# Designing a minibinder against nucleoside 2-deoxyribosyltransferase

The starting design is a 64-residue minibinder with three helices, modelled with its first helix lying against nucleoside 2-deoxyribosyltransferase. Every structure here is computed, and every verdict on binding is a prediction drawn from the modelled interface rather than a measurement.

Target: MMCCFNTLSTYITMYKEKIKIYLSARISKDAQTYNKKVCSQLESPIEVFLPQEHNPWNINHKKMPKKIVDMDIQAMKESDMCLLLPDYGRDCAYEIGWYSNSQKPIVVFIEAQTEWLRDWMVKGGVNYIITNNKETYWILKEDPILSHKKILHIQNIQDLNTIIKKIYVQNKKLFS

Starting design: MEIDVDSLSNRQLTALIQFPEVLRRAREIYGERATPEELQAAIRAFLERAVAGESEESLLEPFR

In silico complex, binder last:
Amino acid sequence: MMCCFNTLSTYITMYKEKIKIYLSARISKDAQTYNKKVCSQLESPIEVFLPQEHNPWNINHKKMPKKIVDMDIQAMKESDMCLLLPDYGRDCAYEIGWYSNSQKPIVVFIEAQTEWLRDWMVKGGVNYIITNNKETYWILKEDPILSHKKILHIQNIQDLNTIIKKIYVQNKKLFS
Amino acid sequence: MEIDVDSLSNRQLTALIQFPEVLRRAREIYGERATPEELQAAIRAFLERAVAGESEESLLEPFR
């Protein structure tokens, strides 16, 4: 038995809980810059796995595809939450399907990207949609599938950090 | 339950995110002595004291 408050103080000093986020997003060079901009808004205790930092665009794609897939799947298993950035490719749709069966929340951040709204199965699988764009907010509220989801407006991209922490806390059911 | 998550600052949210590990460890050490209501009250008290600037050592004092 570890048995005393000094031991508990040691635990707090040694153990800080992290929010592990898997980023589901395109990894083309244009998208990589945007993905980094979004993720740079997220602060401790949030940790983000960016597949682009471990993917074929940064490594010889043709030589290591299984290693990349295995790494991404392991990161998804270890994550608490998926962050989806439309405009995305087919791999992102697979990832959203995986998360839909995982009990882990899928959070979308969108500024003005509306092409993904044609993807009914992806829209059905996501849980939260965050936008910093008022016009986009109302488009989302009118969407036949997304209007039934939690749609959140933030004033600035910097507010993404706080709202993701709120979503995490609500999903852990600490207060229910 | 009186805590409105939407009203919490980033600092309060950060403290709350880290607090469940402390509570989980305390329950493992001391068994199932705390009721759900006591755990909720401890979370609220921890957040209030953390925002008020209490040291980590002071935050842990009630668990001695």

Binder N10, L13, T14 and I17 gather around target K165, with I17 also reaching target I19, P45 and Y168. Binder M1, I3, L16 and I43 rest against target F175. Mutations always refer to the binder, and each variant is built on and compared with the reference, the best design so far.

## 1. E21D

Binder E21 only grazes target Y15 and E17. Is E21D predicted to be deleterious to binding?

No, it is about neutral, and the reference stands. D21 still brushes target Y15, and so marginal a contact probably depends little on side-chain length.

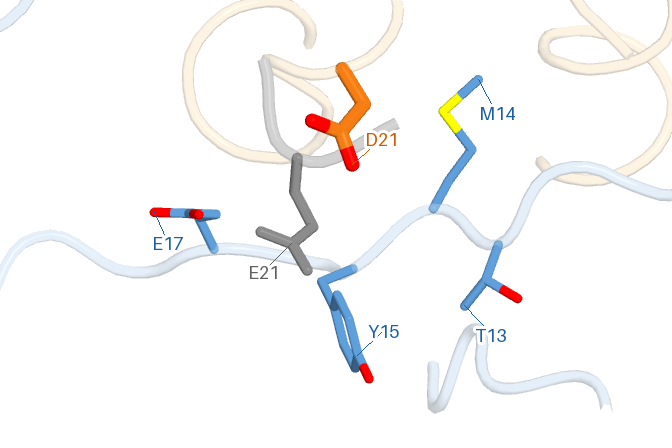
E21D near target Y15 and E17, with the old side chain gray, the new one orange and target residues blue. Throughout, dashed lines are the polar contacts of just the one model drawn; the description keeps to bonds found in a majority of the models.

## 2. L16N, F63W

Binder L16 rests on target F175, while F63 has no steady contact. What effect do L16N and F63W have on predicted affinity?

It decreases, and the model cannot place the variant confidently. A polar amide may be a poor partner for the target's phenyl ring, though the bulkier W63 could also contribute.

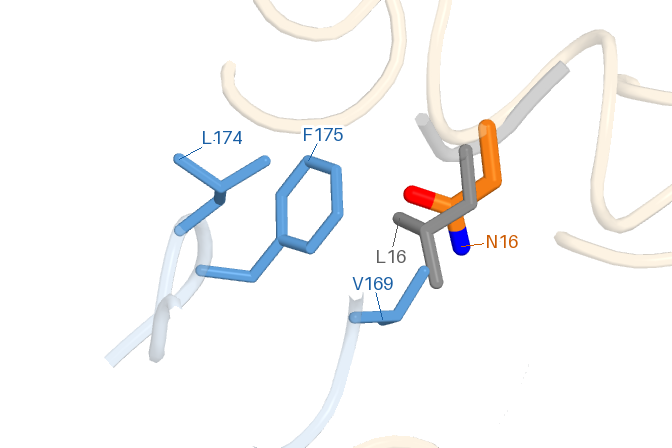
L16N with target V169, L174 and F175.

## 3. Q18N

Binder Q18 lies against target K16. How would you characterise the impact of Q18N on the modelled bound state?

It is destabilised, with no reliable pose. Asparagine keeps the amide but is one carbon shorter, which suggests that reach matters here.

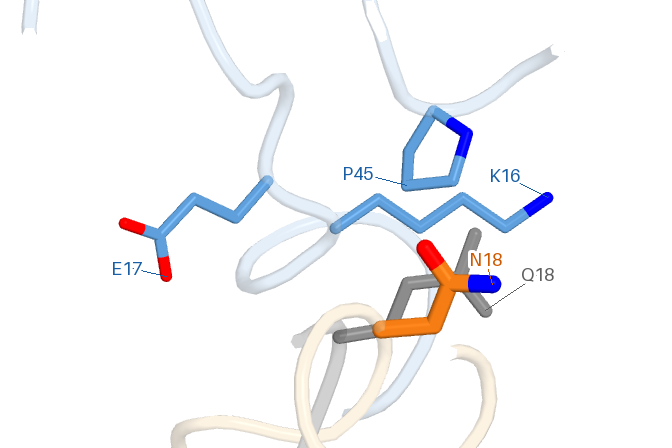
Q18N with target K16, E17 and P45.

## 4. M1K, L13M, R24W, R25W

Binder M1 touches target F175, L13 target K165 and K166, and R25 target Y11; R24 has no steady partner. Would this variant be expected to lose grip?

Yes, its predicted grip loosens and its placement becomes uncertain. Two nonpolar contact residues change as two bulky rings arrive, so no single cause can be assigned.

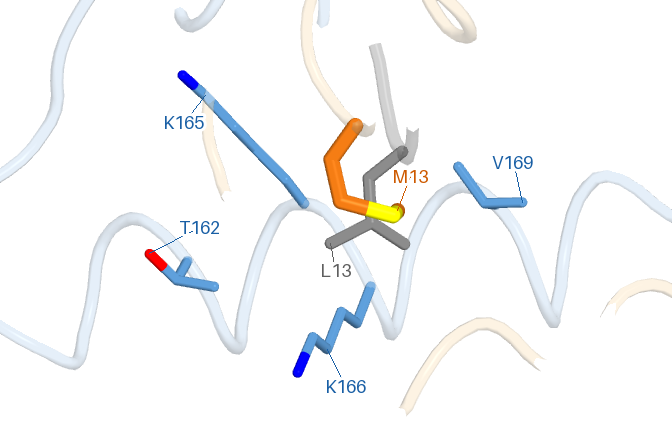
L13M with target T162, K165, K166 and V169.

## 5. L60E

Binder L60, in the third helix, makes no steady contact with the target. Does L60E render the binder less effective in the prediction?

Yes, less effective, and no dependable pose emerges. Contacts do not explain this; perhaps the leucine supports the binder's own fold, where a charge would be unwelcome.

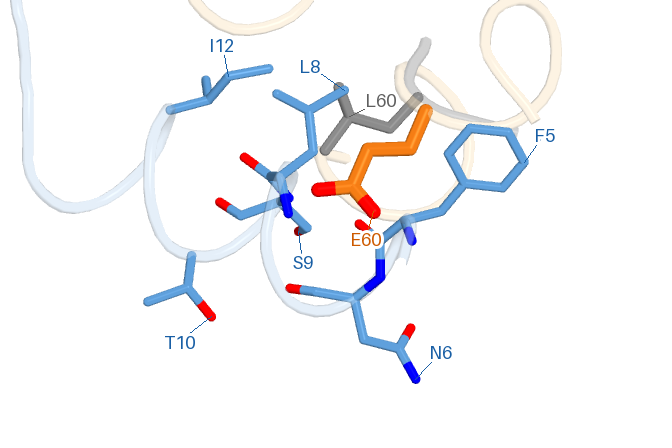
L60E overlaid on the reference pose, with target F5, N6, L8 and S9.

## 6. I17R

Binder I17 sits among target I19, P45, K165 and Y168. Is I17R predicted to harm binding?

Yes, it is deleterious, leaving no confident placement. A long, charged side chain probably fits poorly among these largely nonpolar surfaces, especially beside a lysine.

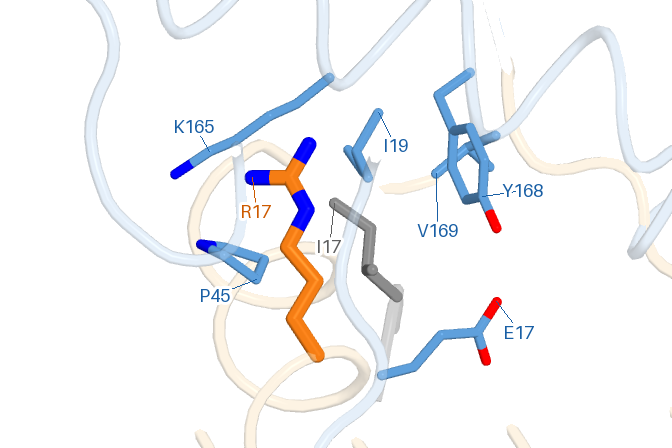
I17R overlaid on the reference pose, with target I19, P45, K165 and Y168.

## 7. Q18E, P20R, R24E

Binder Q18 touches target K16 and P20 touches target L174, while R24 has no steady partner. How does predicted affinity respond to these mutations?

It increases, and this variant becomes the reference. E18 meets target K16 and P45, and its backbone hydrogen-bonds to that of target E17. R20 keeps the target L174 contact and forms a salt bridge with target E17, while E24 reaches target F175. Binder D6 loses a backbone hydrogen bond to target K166. Matching the charges of target K16 and E17 plausibly helps, though no mutation is tested alone.

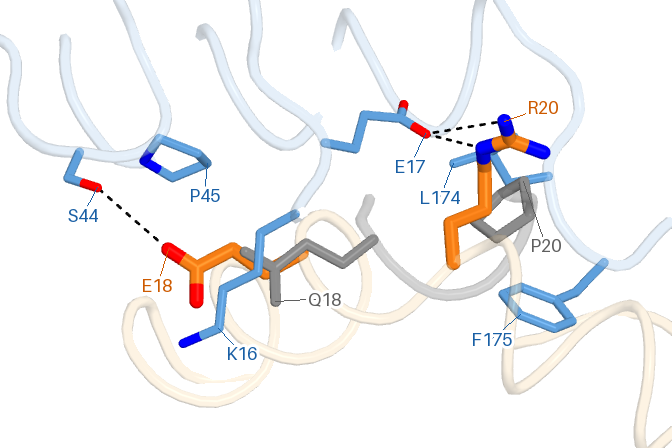
Q18E and P20R with target K16, E17, P45 and L174.

## 8. L13E, L16A, V22A, L23Y

Binder L13 lies on target K165 and K166, L16 on target V169 and F175, and L23 on target F175; V22 skims target L8 and Y11. What happens to the modelled bound state?

It is greatly destabilised, with no trustworthy pose. Altering several hydrophobic contacts at once probably strips away too much packing.

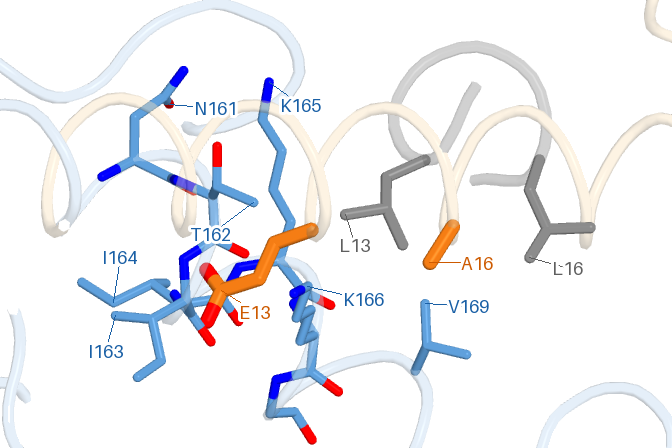
L13E and L16A overlaid on the reference pose, with target K165, K166 and V169.

## 9. R11A, F19N, E32P, L39M

Binder F19 grazes target K16, and the other three have no steady contact. Would this variant lose its modelled grip?

No, its predicted grip tightens, and all four mutations are carried forward. None of the new residues steadily touches the target. Binder D6 regains its hydrogen bond to target K166, while E24 leaves target F175 and E56 loses a salt bridge with target K16. The contacts give no clear explanation; an effect on the binder's shape is possible.

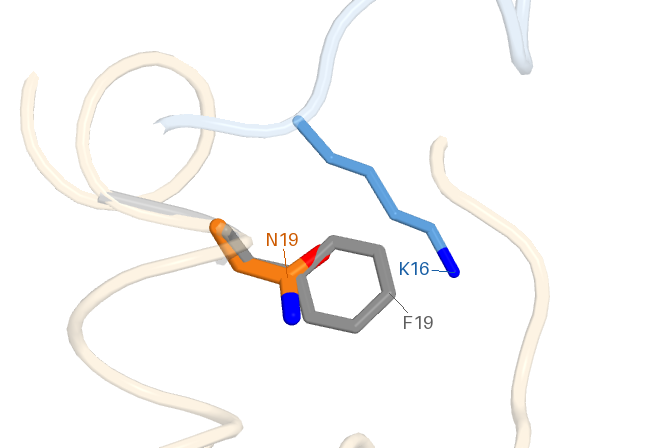
F19N with target K16.

## 10. I17R

In the current reference, binder I17 contacts target E17 and V169 as well as I19, P45, K165 and Y168. Does I17R make this design a less effective binder in the model?

Yes, far less effective, and it cannot be confidently placed. Even with target E17 nearby, arginine apparently cannot replace the compact hydrophobic packing of isoleucine.

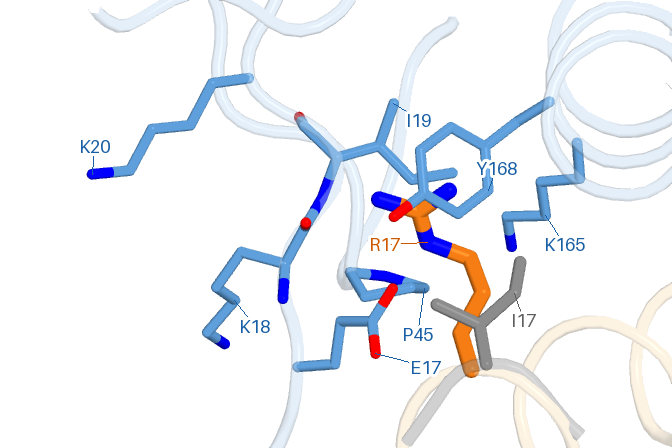
I17R overlaid on the reference pose, with target E17, I19, P45, K165 and Y168.

## 11. N10H, L13F, T14A, R20I

Binder N10 hydrogen-bonds to target N161 and K165, and T14 bonds to K165 and touches P45. Binder L13 rests on target K165 and K166, and R20 pairs with target E17 and touches L174. Are these mutations deleterious to predicted binding?

Yes, severely, and the pose is uncertain. A14 cannot make the side-chain hydrogen bond, nor I20 the salt bridge, and the two new rings may crowd the target helix. Their shares cannot be separated.

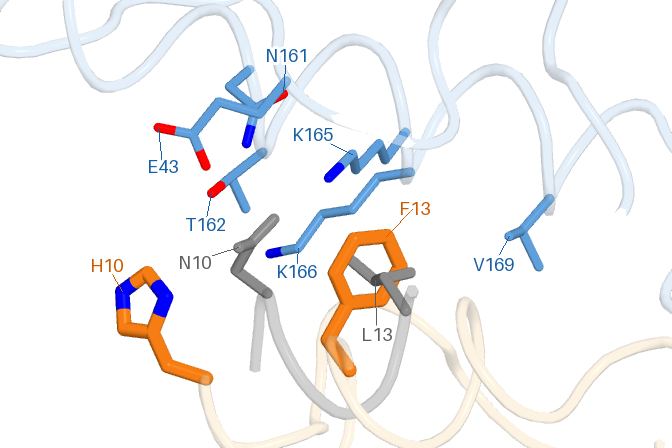
L13F and N10H with target N161, K165, K166 and V169.

## 12. E21P

Binder E21 now leans on target Y15. What does E21P do to computed affinity?

There is no discernible effect, so the reference stays. P21 touches target M14 and Y15, and binder R25 also reaches M14. This edge of the interface seems tolerant even of proline.

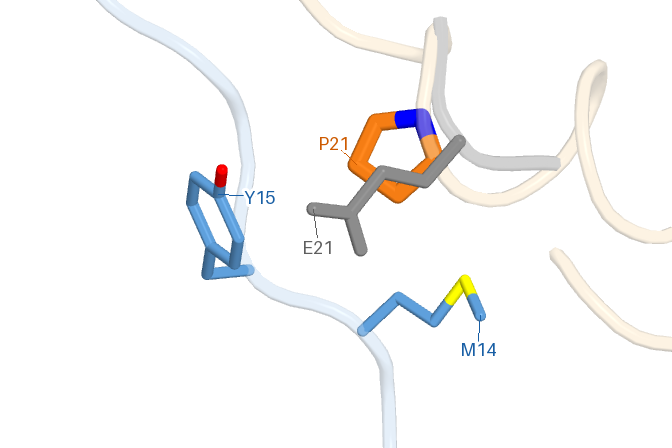
E21P with target M14 and Y15.

## 13. N10D, E54D

Binder N10 hydrogen-bonds to target N161 and K165; E54 has no steady contact. How is the predicted bound state affected?

It is stabilised, giving a new reference. D10 forms a salt bridge with target K165 and hydrogen-bonds to N161 and T162, while D54 still has no partner. The new charge pair probably outweighs the like charge of nearby target E43 and the loss of binder D6's hydrogen bond, although N10D is not isolated.

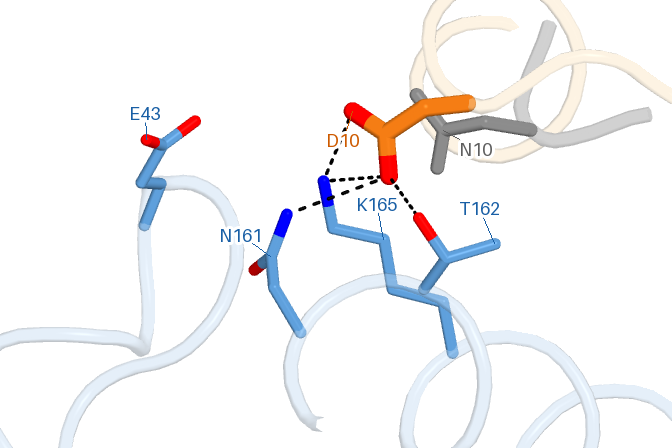
N10D with target E43, N161, T162 and K165.

## 14. S7A, E21G, A26G, I43F

Binder I43 rests on target F175 and E21 brushes target Y15; S7 and A26 have no steady partners. Would these mutations be expected to loosen the grip?

No, the predicted grip tightens, and all four join the reference. The pose shifts: binder R20 gains hydrogen bonds to target Y168 and the K18 backbone, and binder I3 meets target F175, while D10 loses its bond to target N161. Of the new residues, only G21 even grazes the target, at E17, so the gain may come from repositioning.

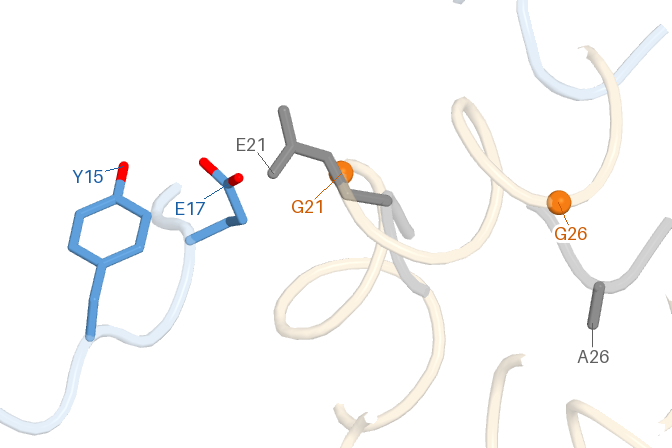
E21G and A26G with target Y15 and E17.

## 15. D10E, L23K, R27K

Binder D10 bonds to target T162 and pairs with K165. Binder L23 covers target L174 and F175, and R27 touches L174 and hydrogen-bonds to the backbone of L174 and S176. Is this variant predicted to bind less effectively?

Yes, less effectively. E10 keeps both interactions and adds target N161. K23 takes up the backbone bonds but leaves target F175, and K27 merely touches target S176. Weaker packing around the target's final residues may be the cost.

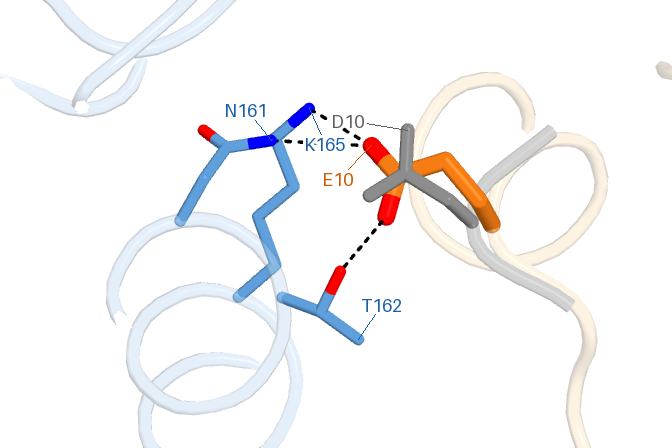
D10E with target N161, T162 and K165.

## 16. E18R, L23V, I29A, P62V

Binder E18 forms a salt bridge with target K16, touches P45 and bonds to the E17 backbone. Binder L23 covers target L174 and F175; I29 and P62 have no steady contacts. Are these mutations harmful to modelled binding?

Yes, they are deleterious. R18 gains a hydrogen bond to target S44 but loses K16, and the smaller V23 hardly reaches target L174 and F175. Either loss could contribute.

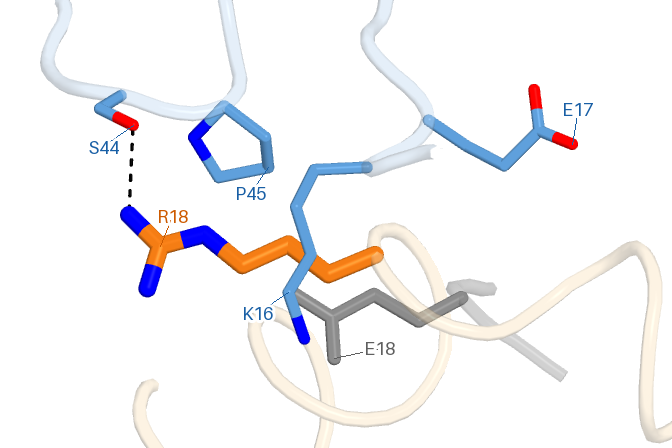
E18R with target K16, E17, S44 and P45.

## 17. L16V

Binder L16 contacts target V169 and F175. What is the effect of L16V on predicted affinity?

It increases, and V16 enters the reference. Valine keeps only target F175, but hydrogen bonds appear from binder D6 to target K166, D10 to target N161, and Q40 to the target F175 backbone. Binder R20 leaves target F175 and R27 leaves target L174. A smaller side chain that remains hydrophobic may let the binder settle more favorably.

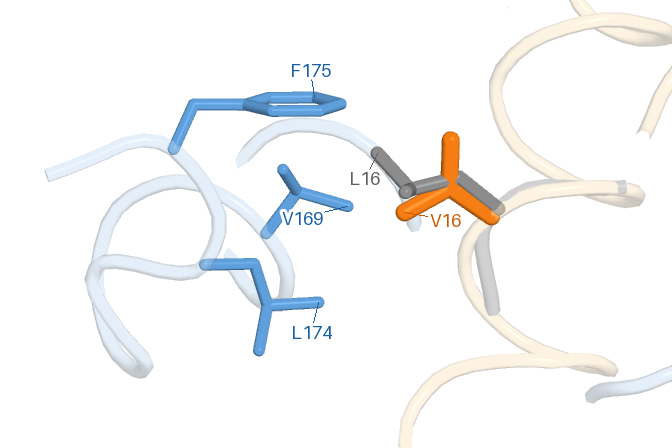
L16V with target V169, L174 and F175.

## 18. D10Q, L13M, E18K

Binder D10 pairs with target K165 and bonds to N161 and T162. Binder L13 lies on target K165, K166 and V169, and E18 on target K16 and P45. How does the modelled bound state fare?

It is strongly destabilised, with no reliable pose. Removing one acid and reversing the charge of another, both beside target lysines, is a plausible cause, though M13 may contribute.

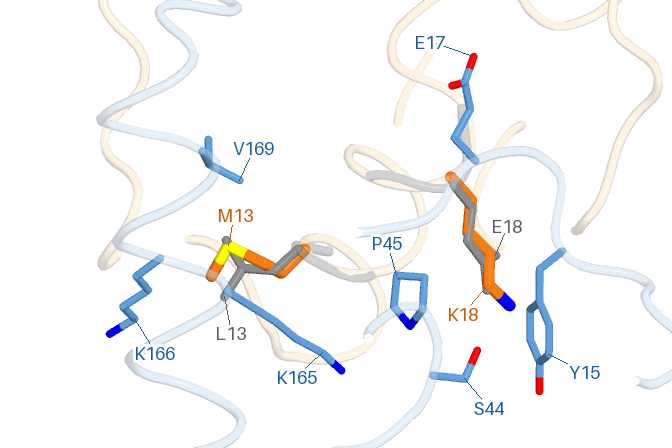
E18K and L13M with target E17, P45, K165, K166 and V169.

## 19. L13Q, E18H

Binder L13 contacts target K165, K166 and V169, while E18 contacts target K16, P45 and the E17 backbone. Would this variant lose grip in the prediction?

Yes, its modelled grip loosens greatly. Q13 keeps the target lysines but loses V169, and H18 retains the old contacts without the negative charge. Binder D10 loses its bond to target N161, though R20 gains a salt bridge with target D80. Similar contacts can apparently conceal less suitable chemistry.

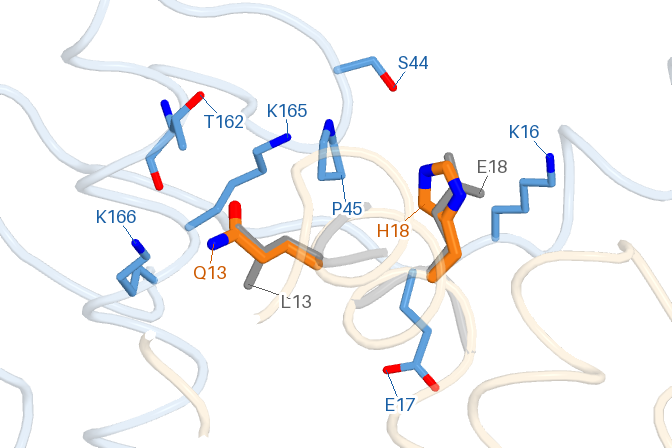
E18H and L13Q with target K16, E17, P45, K165 and K166.

## What the target wants

The best design is variant 17, which also carries the mutations of variants 7, 9, 13 and 14. It is predicted to bind far better than the start, with a confidently modelled interface.

Final design: MEIDVDALSDAQLTAVIENRGVLERGREIYGPRATPEEMQAAFRAFLERAVAGDSEESLLEPFR

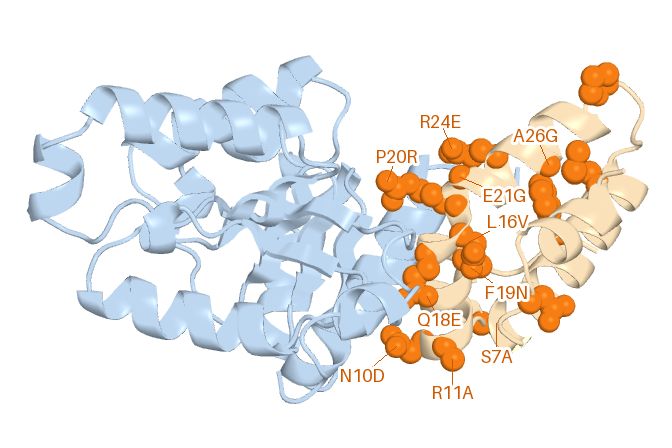
The final complex, with the target pale blue, the binder pale orange and side chains that differ from the start as orange spheres.

The predictions favor a hydrophobic face on the binder's first helix. Binder I17 fills the site formed by target I19, P45, K165, Y168 and V169, and L13 lies across target K165, K166 and V169. Target F175 gathers binder I3, V16, L23 and F43, with valine preferred over leucine at position 16.

Around that face, they favor complementary polar groups: binder D10 and T14 at target K165, binder E18 beside target K16, and binder R20 reaching target E17, Y168 and the K18 backbone. The three charged residues arrived alongside other mutations, so their individual value is inferred. Binder position 21 is permissive.

The predictions argue against arginine at binder position 17, a shortened amide at 18 and glutamate at 60, each tested alone. Grouped mutations also caution against replacing L13 or L23, making position 16 polar, or putting a positive charge at 18.